The target is a cupin type-2 domain-containing protein.

Target sequence: MTDKKMTMASAVAAVALVSTSSPLASEAITIAHAGSQPAIVGAPDRFTGSVRVEDSFKATAPATVGGATVTFEPGARTAWHSHPLGQTLIVTSGVGLVQMWGGPLQEIRSGDTVWIPPGVKHWHGASPQNGMSHIAFSESVEGKSVDWLEQVTDAQYSSQEAKGQQ

Starting minibinder sequence: SSEKEKEAMKEIVEILKEAKKNPKITPLQTFGRAYYVITQKLPPSERKKFVKKLYKEIKKLGSPTAEKVYRLLMRPF

Folding the sequences together gives this model.
Amino acid sequence: MTDKKMTMASAVAAVALVSTSSPLASEAITIAHAGSQPAIVGAPDRFTGSVRVEDSFKATAPATVGGATVTFEPGARTAWHSHPLGQTLIVTSGVGLVQMWGGPLQEIRSGDTVWIPPGVKHWHGASPQNGMSHIAFSESVEGKSVDWLEQVTDAQYSSQEAKGQQ
Amino acid sequence: SSEKEKEAMKEIVEILKEAKKNPKITPLQTFGRAYYVITQKLPPSERKKFVKKLYKEIKKLGSPTAEKVYRLLMRPF
């Protein structure tokens, strides 16, 4: 036997087996890419004017948060409505308006975060001159996140304070 | 405190009375308003007990909306 022996090969460094846990399939991070679903035209019993609803999302239990990106053309707005656990808006572009029942008309702009408290009757939408987009977030109680009420009339939309009939 | 509890009770009873008088005010809207009063005025440890005390006022109103609001308020606390 004239073969070169690999006397150094016996000193192979022991590699410690590091136990790693793999995440469950239910634990995977998921990504819903923007624009991967068709836009939905805002329903005429819930909106006035031209509205698009895009990129809707809903967390899985035990979380209840859900939302969407909503884009309003100038003059477009929601009906009066409320959220049992409140609503957050993050304005992403343009010039919008928000108003609680009996309260002042308030302007909102790109970068603003808007908090509407639980049960507050309100509306939001674009200004008369500029479109507006926002992300909306709300939570559910017993599977319900919103209570849609009457349309915002043209008179109410133009008013500095929401006054009138209930 | 006893003062905050009394204020919360008074405010919620008025919310419930308003909803009883106005059929356009929904149980879900009424729940949201009552829930907010409770969370803003009472610490977490007092809320369930308060909702049970509120039931006496709800029974006096005799309103289906108020009964539904009670059932909803019992769940998050």
């Amino acid at each position: 036997m004239t073969d070169k022996k690999m006397t150094m090969a016996s000193a192979v460094a022991a590699v410690a087996l590091v136990s790693t846990s793999s995440p469950l399939a239910s634990e995977a991070i998921t990504i819903a890419h923007a624009g991967s679903q068709p836009a939905i035209v805002g329903a005429p019993d819930r909106f006035t004017g031209s509205v698009r609803v895009e990129d809707s999302f809903k967390a899985t239990a035990p979380a209840t948060v859900g939302g969407a990106t909503v884009t309003f053309e100038p003059g477009a707005r929601t009906a009066w409505h409320s959220h049992p656990l409140g609503q957050t808006l993050i304005v992403t572009s343009g010039v919008g308006l928000v108003q609680m029942w009996g309260g002042p008309l308030q302007e909102i702009r790109s970068g603003d975060t808007v908090w509407i408290p639980p049960g507050v009757k309100h509306w939001h939408g674009a200004s008369p001159q500029n479109g507006m987009s926002h992300i909306a977030f709300s939570e559910s109680v017993e599977g319900k996140s919103v209570d849609w009420l009457e349309q915002v009339t043209d008179a109410q939309y133009s008013s500095q304070e929401a006054k009138g009939q209930q | 405190s006893s003062e905050k509890e009394k204020e919360a009770m008074k405010e919620i009873v008025e919310i419930l009375k308003e909803a009883k008088k106005n059929p356009k005010i929904t149980p879900l809207q009424t729940f949201g308003r009552a829930y907010y009063v409770i969370t803003q005025k009472l610490p977490p440890s007092e809320r369930k007990k308060f909702v049970k005390k509120l039931y006496k006022e709800i029974k006096k109103l005799g309103s289906p909306t108020a009964e539904k609001v009670y059932r909803l308020l019992m769940r998050p606390f």

Every structure and outcome described here is computed from predicted models of the interface, not measured.

What happens when the binder receives Gln29Arg in helix 2 and Arg75Ala in helix 4? The starting design, which serves as the baseline, has no reliable placement on the target, so neither old residue has known contacts. Predicted binding is reduced. Moving a positive charge between the helices leaves the placement uncertain, and no contact explains the decline.

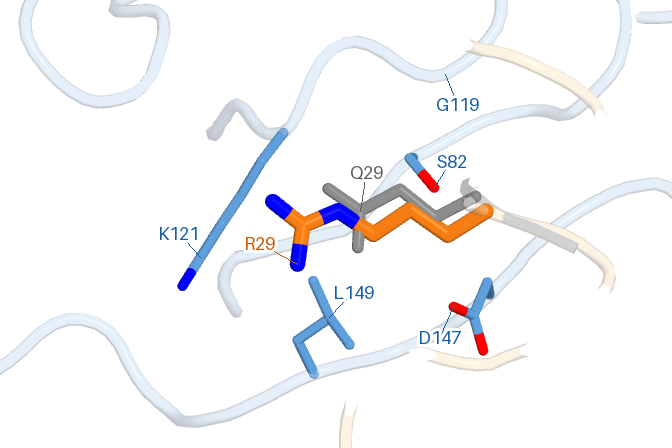
Gln29Arg near the target's Ser82, Asp147 and Leu149, with the old side chain gray, the new one orange and target residues blue. Here and below, any dashes link polar atoms that lie close in one sampled model; a bond that most other predictions lack is treated as absent in the text.

How does the binder fare with Gln29Tyr and Arg33Ser, both in helix 2? Neither original residue has an established partner. The variant ranks lower. It adds an aromatic ring and drops a long, charged side chain, but with its position on the target unresolved, the cause is unknown.

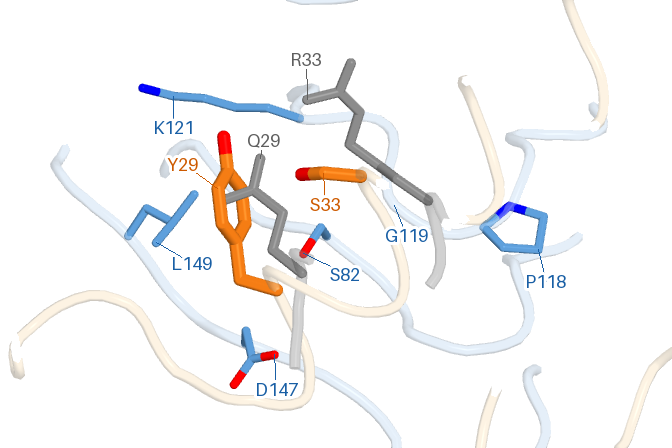
Gln29Tyr and Arg33Ser with the target's Pro118, Gly119, Asp147 and Leu149.

What about Gln29Glu together with Arg75Asn? Again, the old residues' contacts are unknown. This variant is predicted to bind worse. Both changes make the binder more negative, though no dependable model of the complex shows whether charge is responsible.

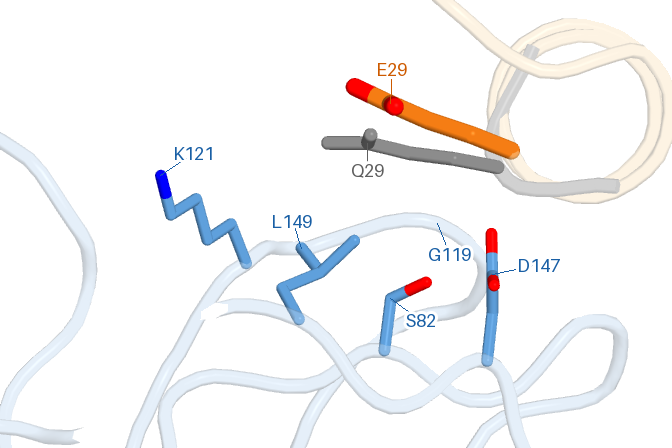
Gln29Glu beside the target's Ser82, Lys121, Asp147 and Leu149.

What do Ile25Met, in a binder loop, and Tyr36Phe, in helix 2, do? Neither starting residue can be assigned a target neighbor. Predicted binding falls. Methionine is more flexible than isoleucine, and phenylalanine lacks tyrosine's hydrogen-bonding hydroxyl, but the docking stays too uncertain to link either difference to the result.

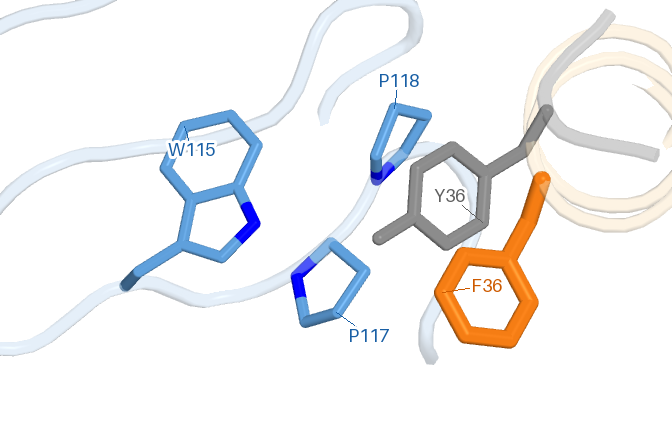
Tyr36Phe with the target's Trp115, Pro117 and Pro118.

How do Leu28Tyr and Phe31Ile affect the binder? These hydrophobic residues lie a turn apart in helix 2, with no defined contacts. The variant ranks below the baseline. The aromatic ring effectively moves along the helix, and no trustworthy interface emerges to explain the loss.

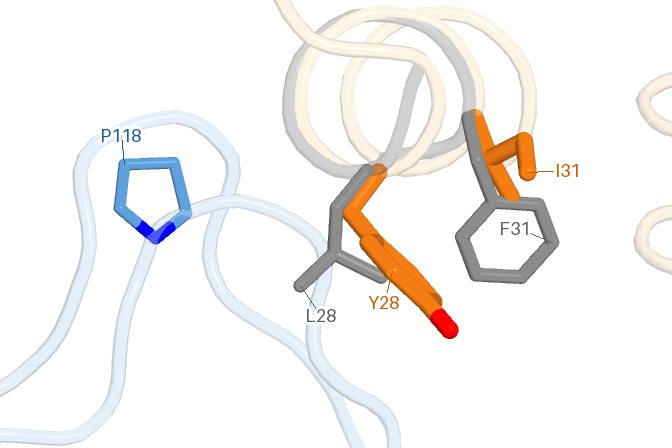
Leu28Tyr and Phe31Ile near the target's Pro118, with the old binder overlaid on the new pose.

What if Leu28Tyr is paired with Phe31Trp? The baseline leucine and phenylalanine still have no known partners. Predicted binding is reduced. Both replacements are bulkier and add a polar group, so a poorer fit is conceivable, but the placement is too doubtful to confirm it.

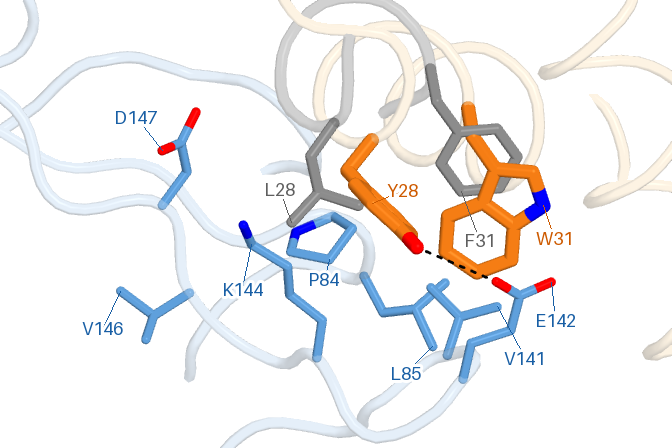
Leu28Tyr and Phe31Trp among the target's Pro84, Leu85, Val141, Lys144 and Asp147.

What comes of Arg33Trp in helix 2 with Leu72Lys in helix 4? What the old residues touch is unresolved. The result is a lower rank. One site trades charge for a large ring and the other trades a hydrophobic group for charge, without producing a credible binding arrangement.

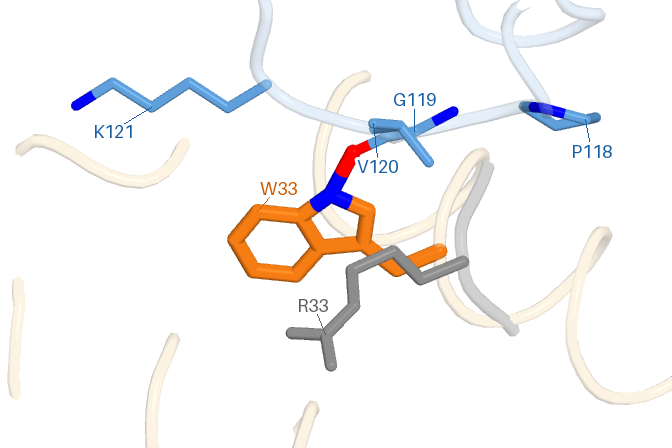
Arg33Trp next to the target's Pro118, Gly119, Val120 and Lys121.

How does helix 2 respond to Arg33Gly and Tyr36Asp? Neither large side chain has a firm contact in the baseline. The variant is predicted to bind worse and has no settled position on the target. Glycine and aspartate both tend to destabilize the middle of a helix, which may contribute.

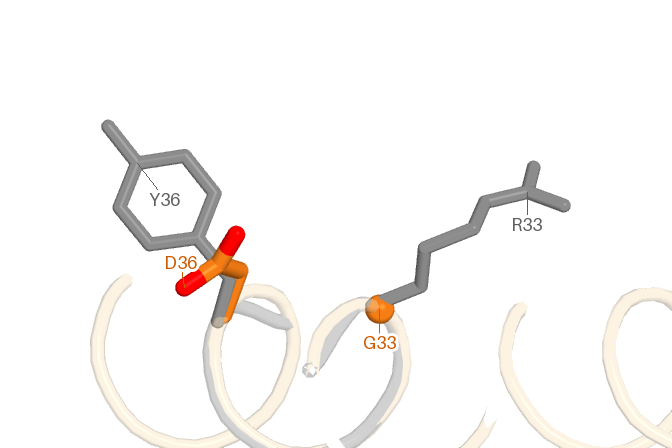
Arg33Gly and Tyr36Asp, with the old binder overlaid on the new pose and no target residue close enough to draw.

What is the effect of Gln29Glu with Arg33Lys? These helix 2 residues have no assigned target contacts. Predicted binding declines. Both changes roughly preserve size, although the first introduces a negative charge. The docking remains ambiguous and offers no explanation.

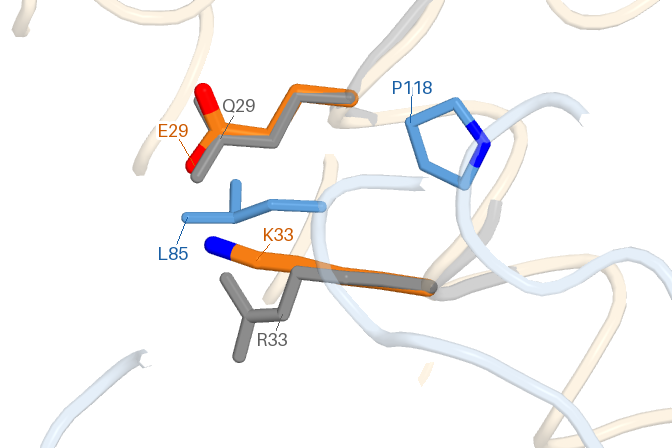
Gln29Glu and Arg33Lys with the target's Leu85 and Pro118, the old binder overlaid on the new pose.

What happens with Asn22Lys in a loop and Phe31Ala in helix 2? Partners for the old residues are undetermined. This variant ranks lower, leaving the starting design as the baseline. Alanine removes much hydrophobic surface, but without a reliable complex its effect cannot be distinguished from that of the added lysine.

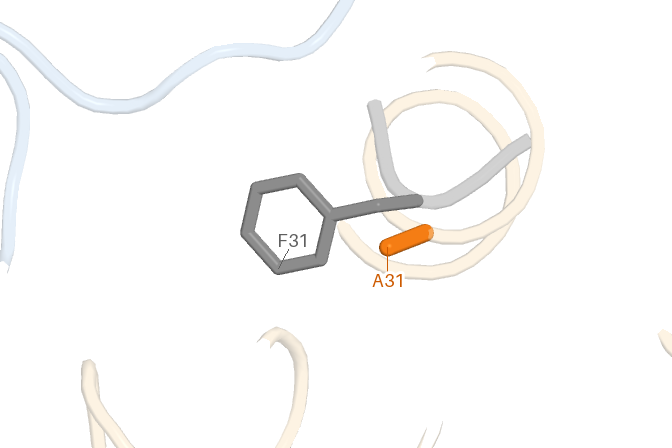
Phe31Ala, with the old binder overlaid on the new pose and no target residue within drawing range.

How do Gln29Met in helix 2 and Lys49Ser in helix 3 fare? Neither old residue has identifiable contacts. Predicted binding is improved, and the variant becomes the baseline with both changes carried forward.

The binder now has a well-defined position. Its Met29 rests against Leu149 in a target strand, while Ser49 makes no consistent contact. A flexible, nonpolar methionine plausibly suits the leucine better than the polar or bulkier residues tried here, though the paired changes prevent giving it sole credit.

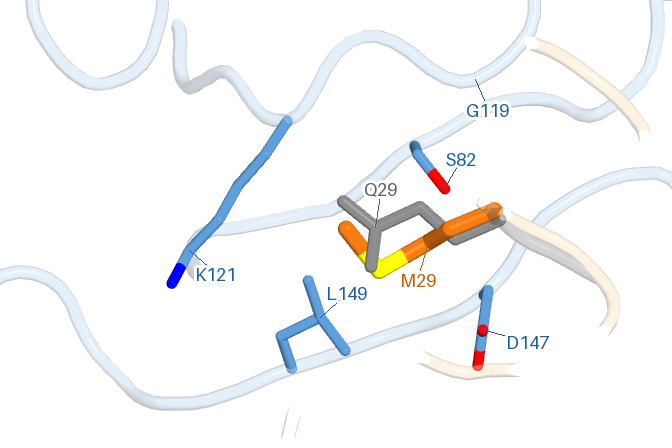
Gln29Met with the target's Ser82, Gly119, Lys121, Asp147 and Leu149.

What follows from Tyr55Arg in helix 3 and Pro76Ile in helix 4? Neither old residue touches the target consistently. The variant is predicted to bind much better, and both changes join the baseline.

Ile76 lies against Leu85 in a target loop, whereas Arg55 has no lasting target partner. Elsewhere, the binder's Tyr36 gains a hydrogen bond to the target's Trp115. Isoleucine offers a branched hydrophobic surface and restores the backbone NH that proline lacks, so it may help both packing and the helix end. An indirect contribution from Arg55 cannot be excluded.

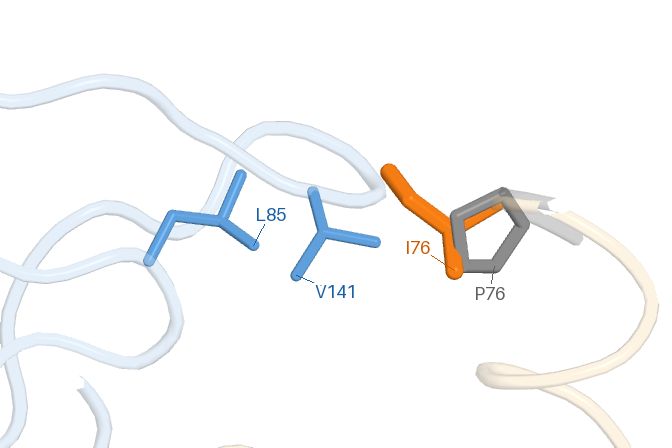
Pro76Ile beside the target's Leu85 and Val141.

What do Lys24Glu and Met29Glu do to this baseline? Loop residue Lys24 has no stable target contact, while Met29 leans on the target's Leu149. Predicted binding is greatly reduced.

Glu24 also lacks a partner, and Glu29 only grazes the target's Ser82, Gly119, Lys121, Asp147 and Leu149. The hydrogen bond from binder Tyr36 to target Trp115 disappears. Glutamate probably covers the leucine poorly and may be repelled by Asp147, although the charge reversal at position 24 could also matter.

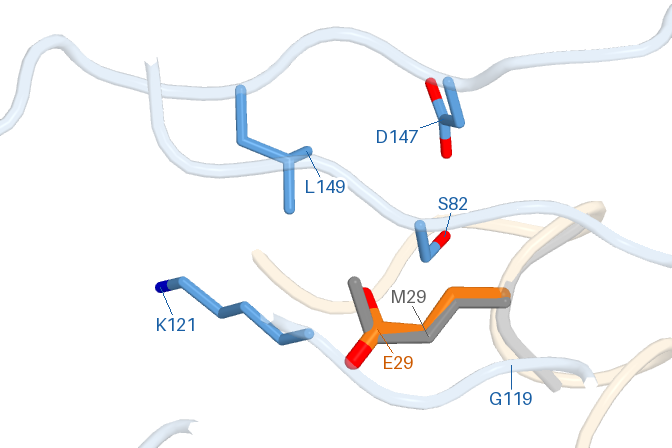
Met29Glu among the target's Ser82, Gly119, Lys121, Asp147 and Leu149.

What about Gly32Lys in helix 2 with Leu72Gly in helix 4? Gly32 brushes the target's Pro84, Pro118 and Gly119, and Leu72 sits against its Glu142. The variant ranks far lower, and its placement becomes unreliable. Lysine may not fit where glycine lets the helix approach the target loops, while glycine at position 72 removes packing surface and may loosen helix 4. Either could account for the drop.

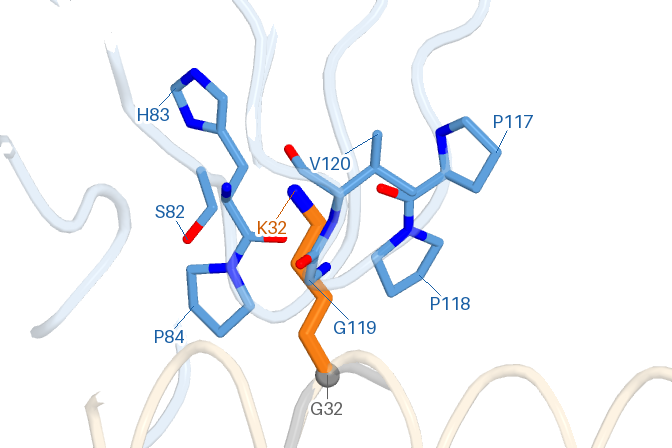
Gly32Lys near the target's Pro84, Pro118 and Gly119, with the variant overlaid on the earlier design's pose.

How does the binder fare with Phe31Tyr and Arg75Met? Phe31 nestles against the target's Pro84, Leu85 and Val141, while Arg75 lies along its Glu142 and forms a salt bridge with it. Predicted binding falls sharply, and the complex is no longer well defined. Tyrosine would bring a hydroxyl to a nonpolar patch, and methionine cannot make the salt bridge. Both are plausible costs.

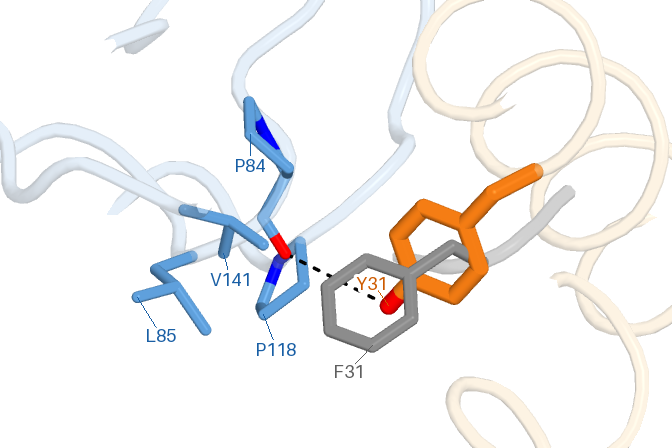
Phe31Tyr with the target's Pro84, Leu85, Pro118 and Val141.

What if Phe31Tyr accompanies Tyr36Ile? Phe31 covers that same nonpolar patch, and Tyr36 hydrogen-bonds to the target's Trp115 while resting on its Pro117 and Pro118. This variant is predicted to bind far worse, with no dependable docking position. Isoleucine offers neither a hydroxyl nor a flat ring to lay against the prolines. Phe31Tyr has now appeared in two large losses, which casts suspicion on it, but it is never tested alone.

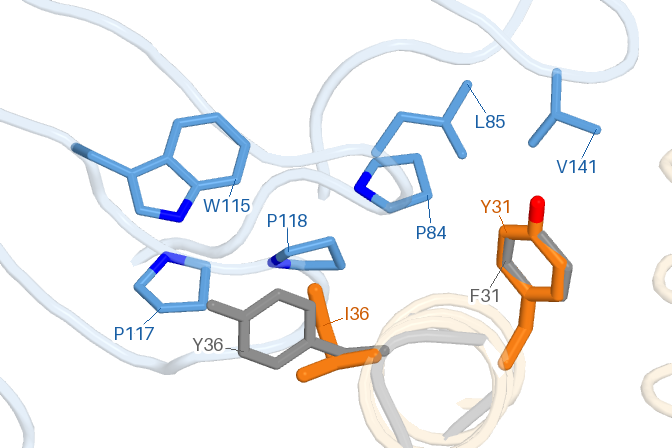
Tyr36Ile and Phe31Tyr with the target's Pro84, Leu85, Trp115, Pro117 and Pro118, the variant overlaid on the earlier design's pose.

The best design overall carries Gln29Met, Lys49Ser, Tyr55Arg and Pro76Ile. It ranks far above the start, and its interface is predicted with confidence.

Final sequence: SSEKEKEAMKEIVEILKEAKKNPKITPLMTFGRAYYVITQKLPPSERKSFVKKLRKEIKKLGSPTAEKVYRLLMRIF

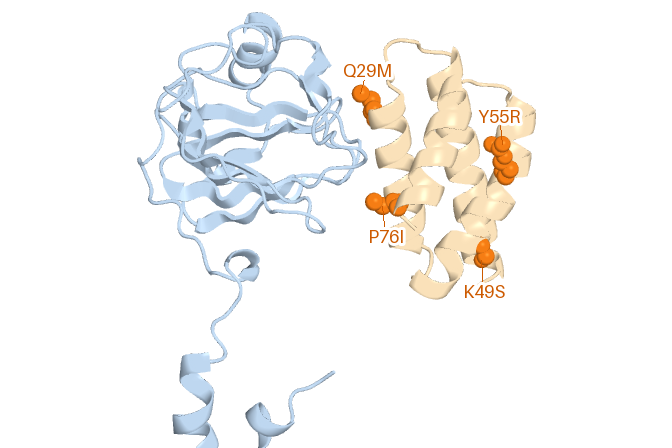
The whole final complex, with the target pale blue, the binder pale orange and side chains that differ from the start as orange spheres.

The predictions favor a binder that covers the target's nonpolar loop residues using helices 2 and 4. The binder's Phe31 meets Pro84, Leu85 and Val141, its Tyr35 meets Leu85 and Pro118, and its Ile76 adds to the cover on Leu85. Binder Leu28 lies against Pro84, Lys144 and Asp147, and a flexible hydrophobic residue such as Met29 suits the target's Leu149. Position 36 appears to need a ring with a hydroxyl, reaching the target's Pro117, Pro118 and Trp115 together.

Polar partners complete the modelled interface. Binder Thr26 hydrogen-bonds to target Asp147, and binder Arg33 rests on target Gly119. The binder's Arg71 and Arg75 form salt bridges with the target's Glu142, which binder Leu72 also touches.

The predictions argue against charge at binder position 29, bulk at 32, replacing Phe31 or Tyr36, and stripping Leu72 or Arg75 away from the target's Glu142. Because all changes come in pairs, these preferences are inferences about individual positions, and whether any design really binds remains unknown.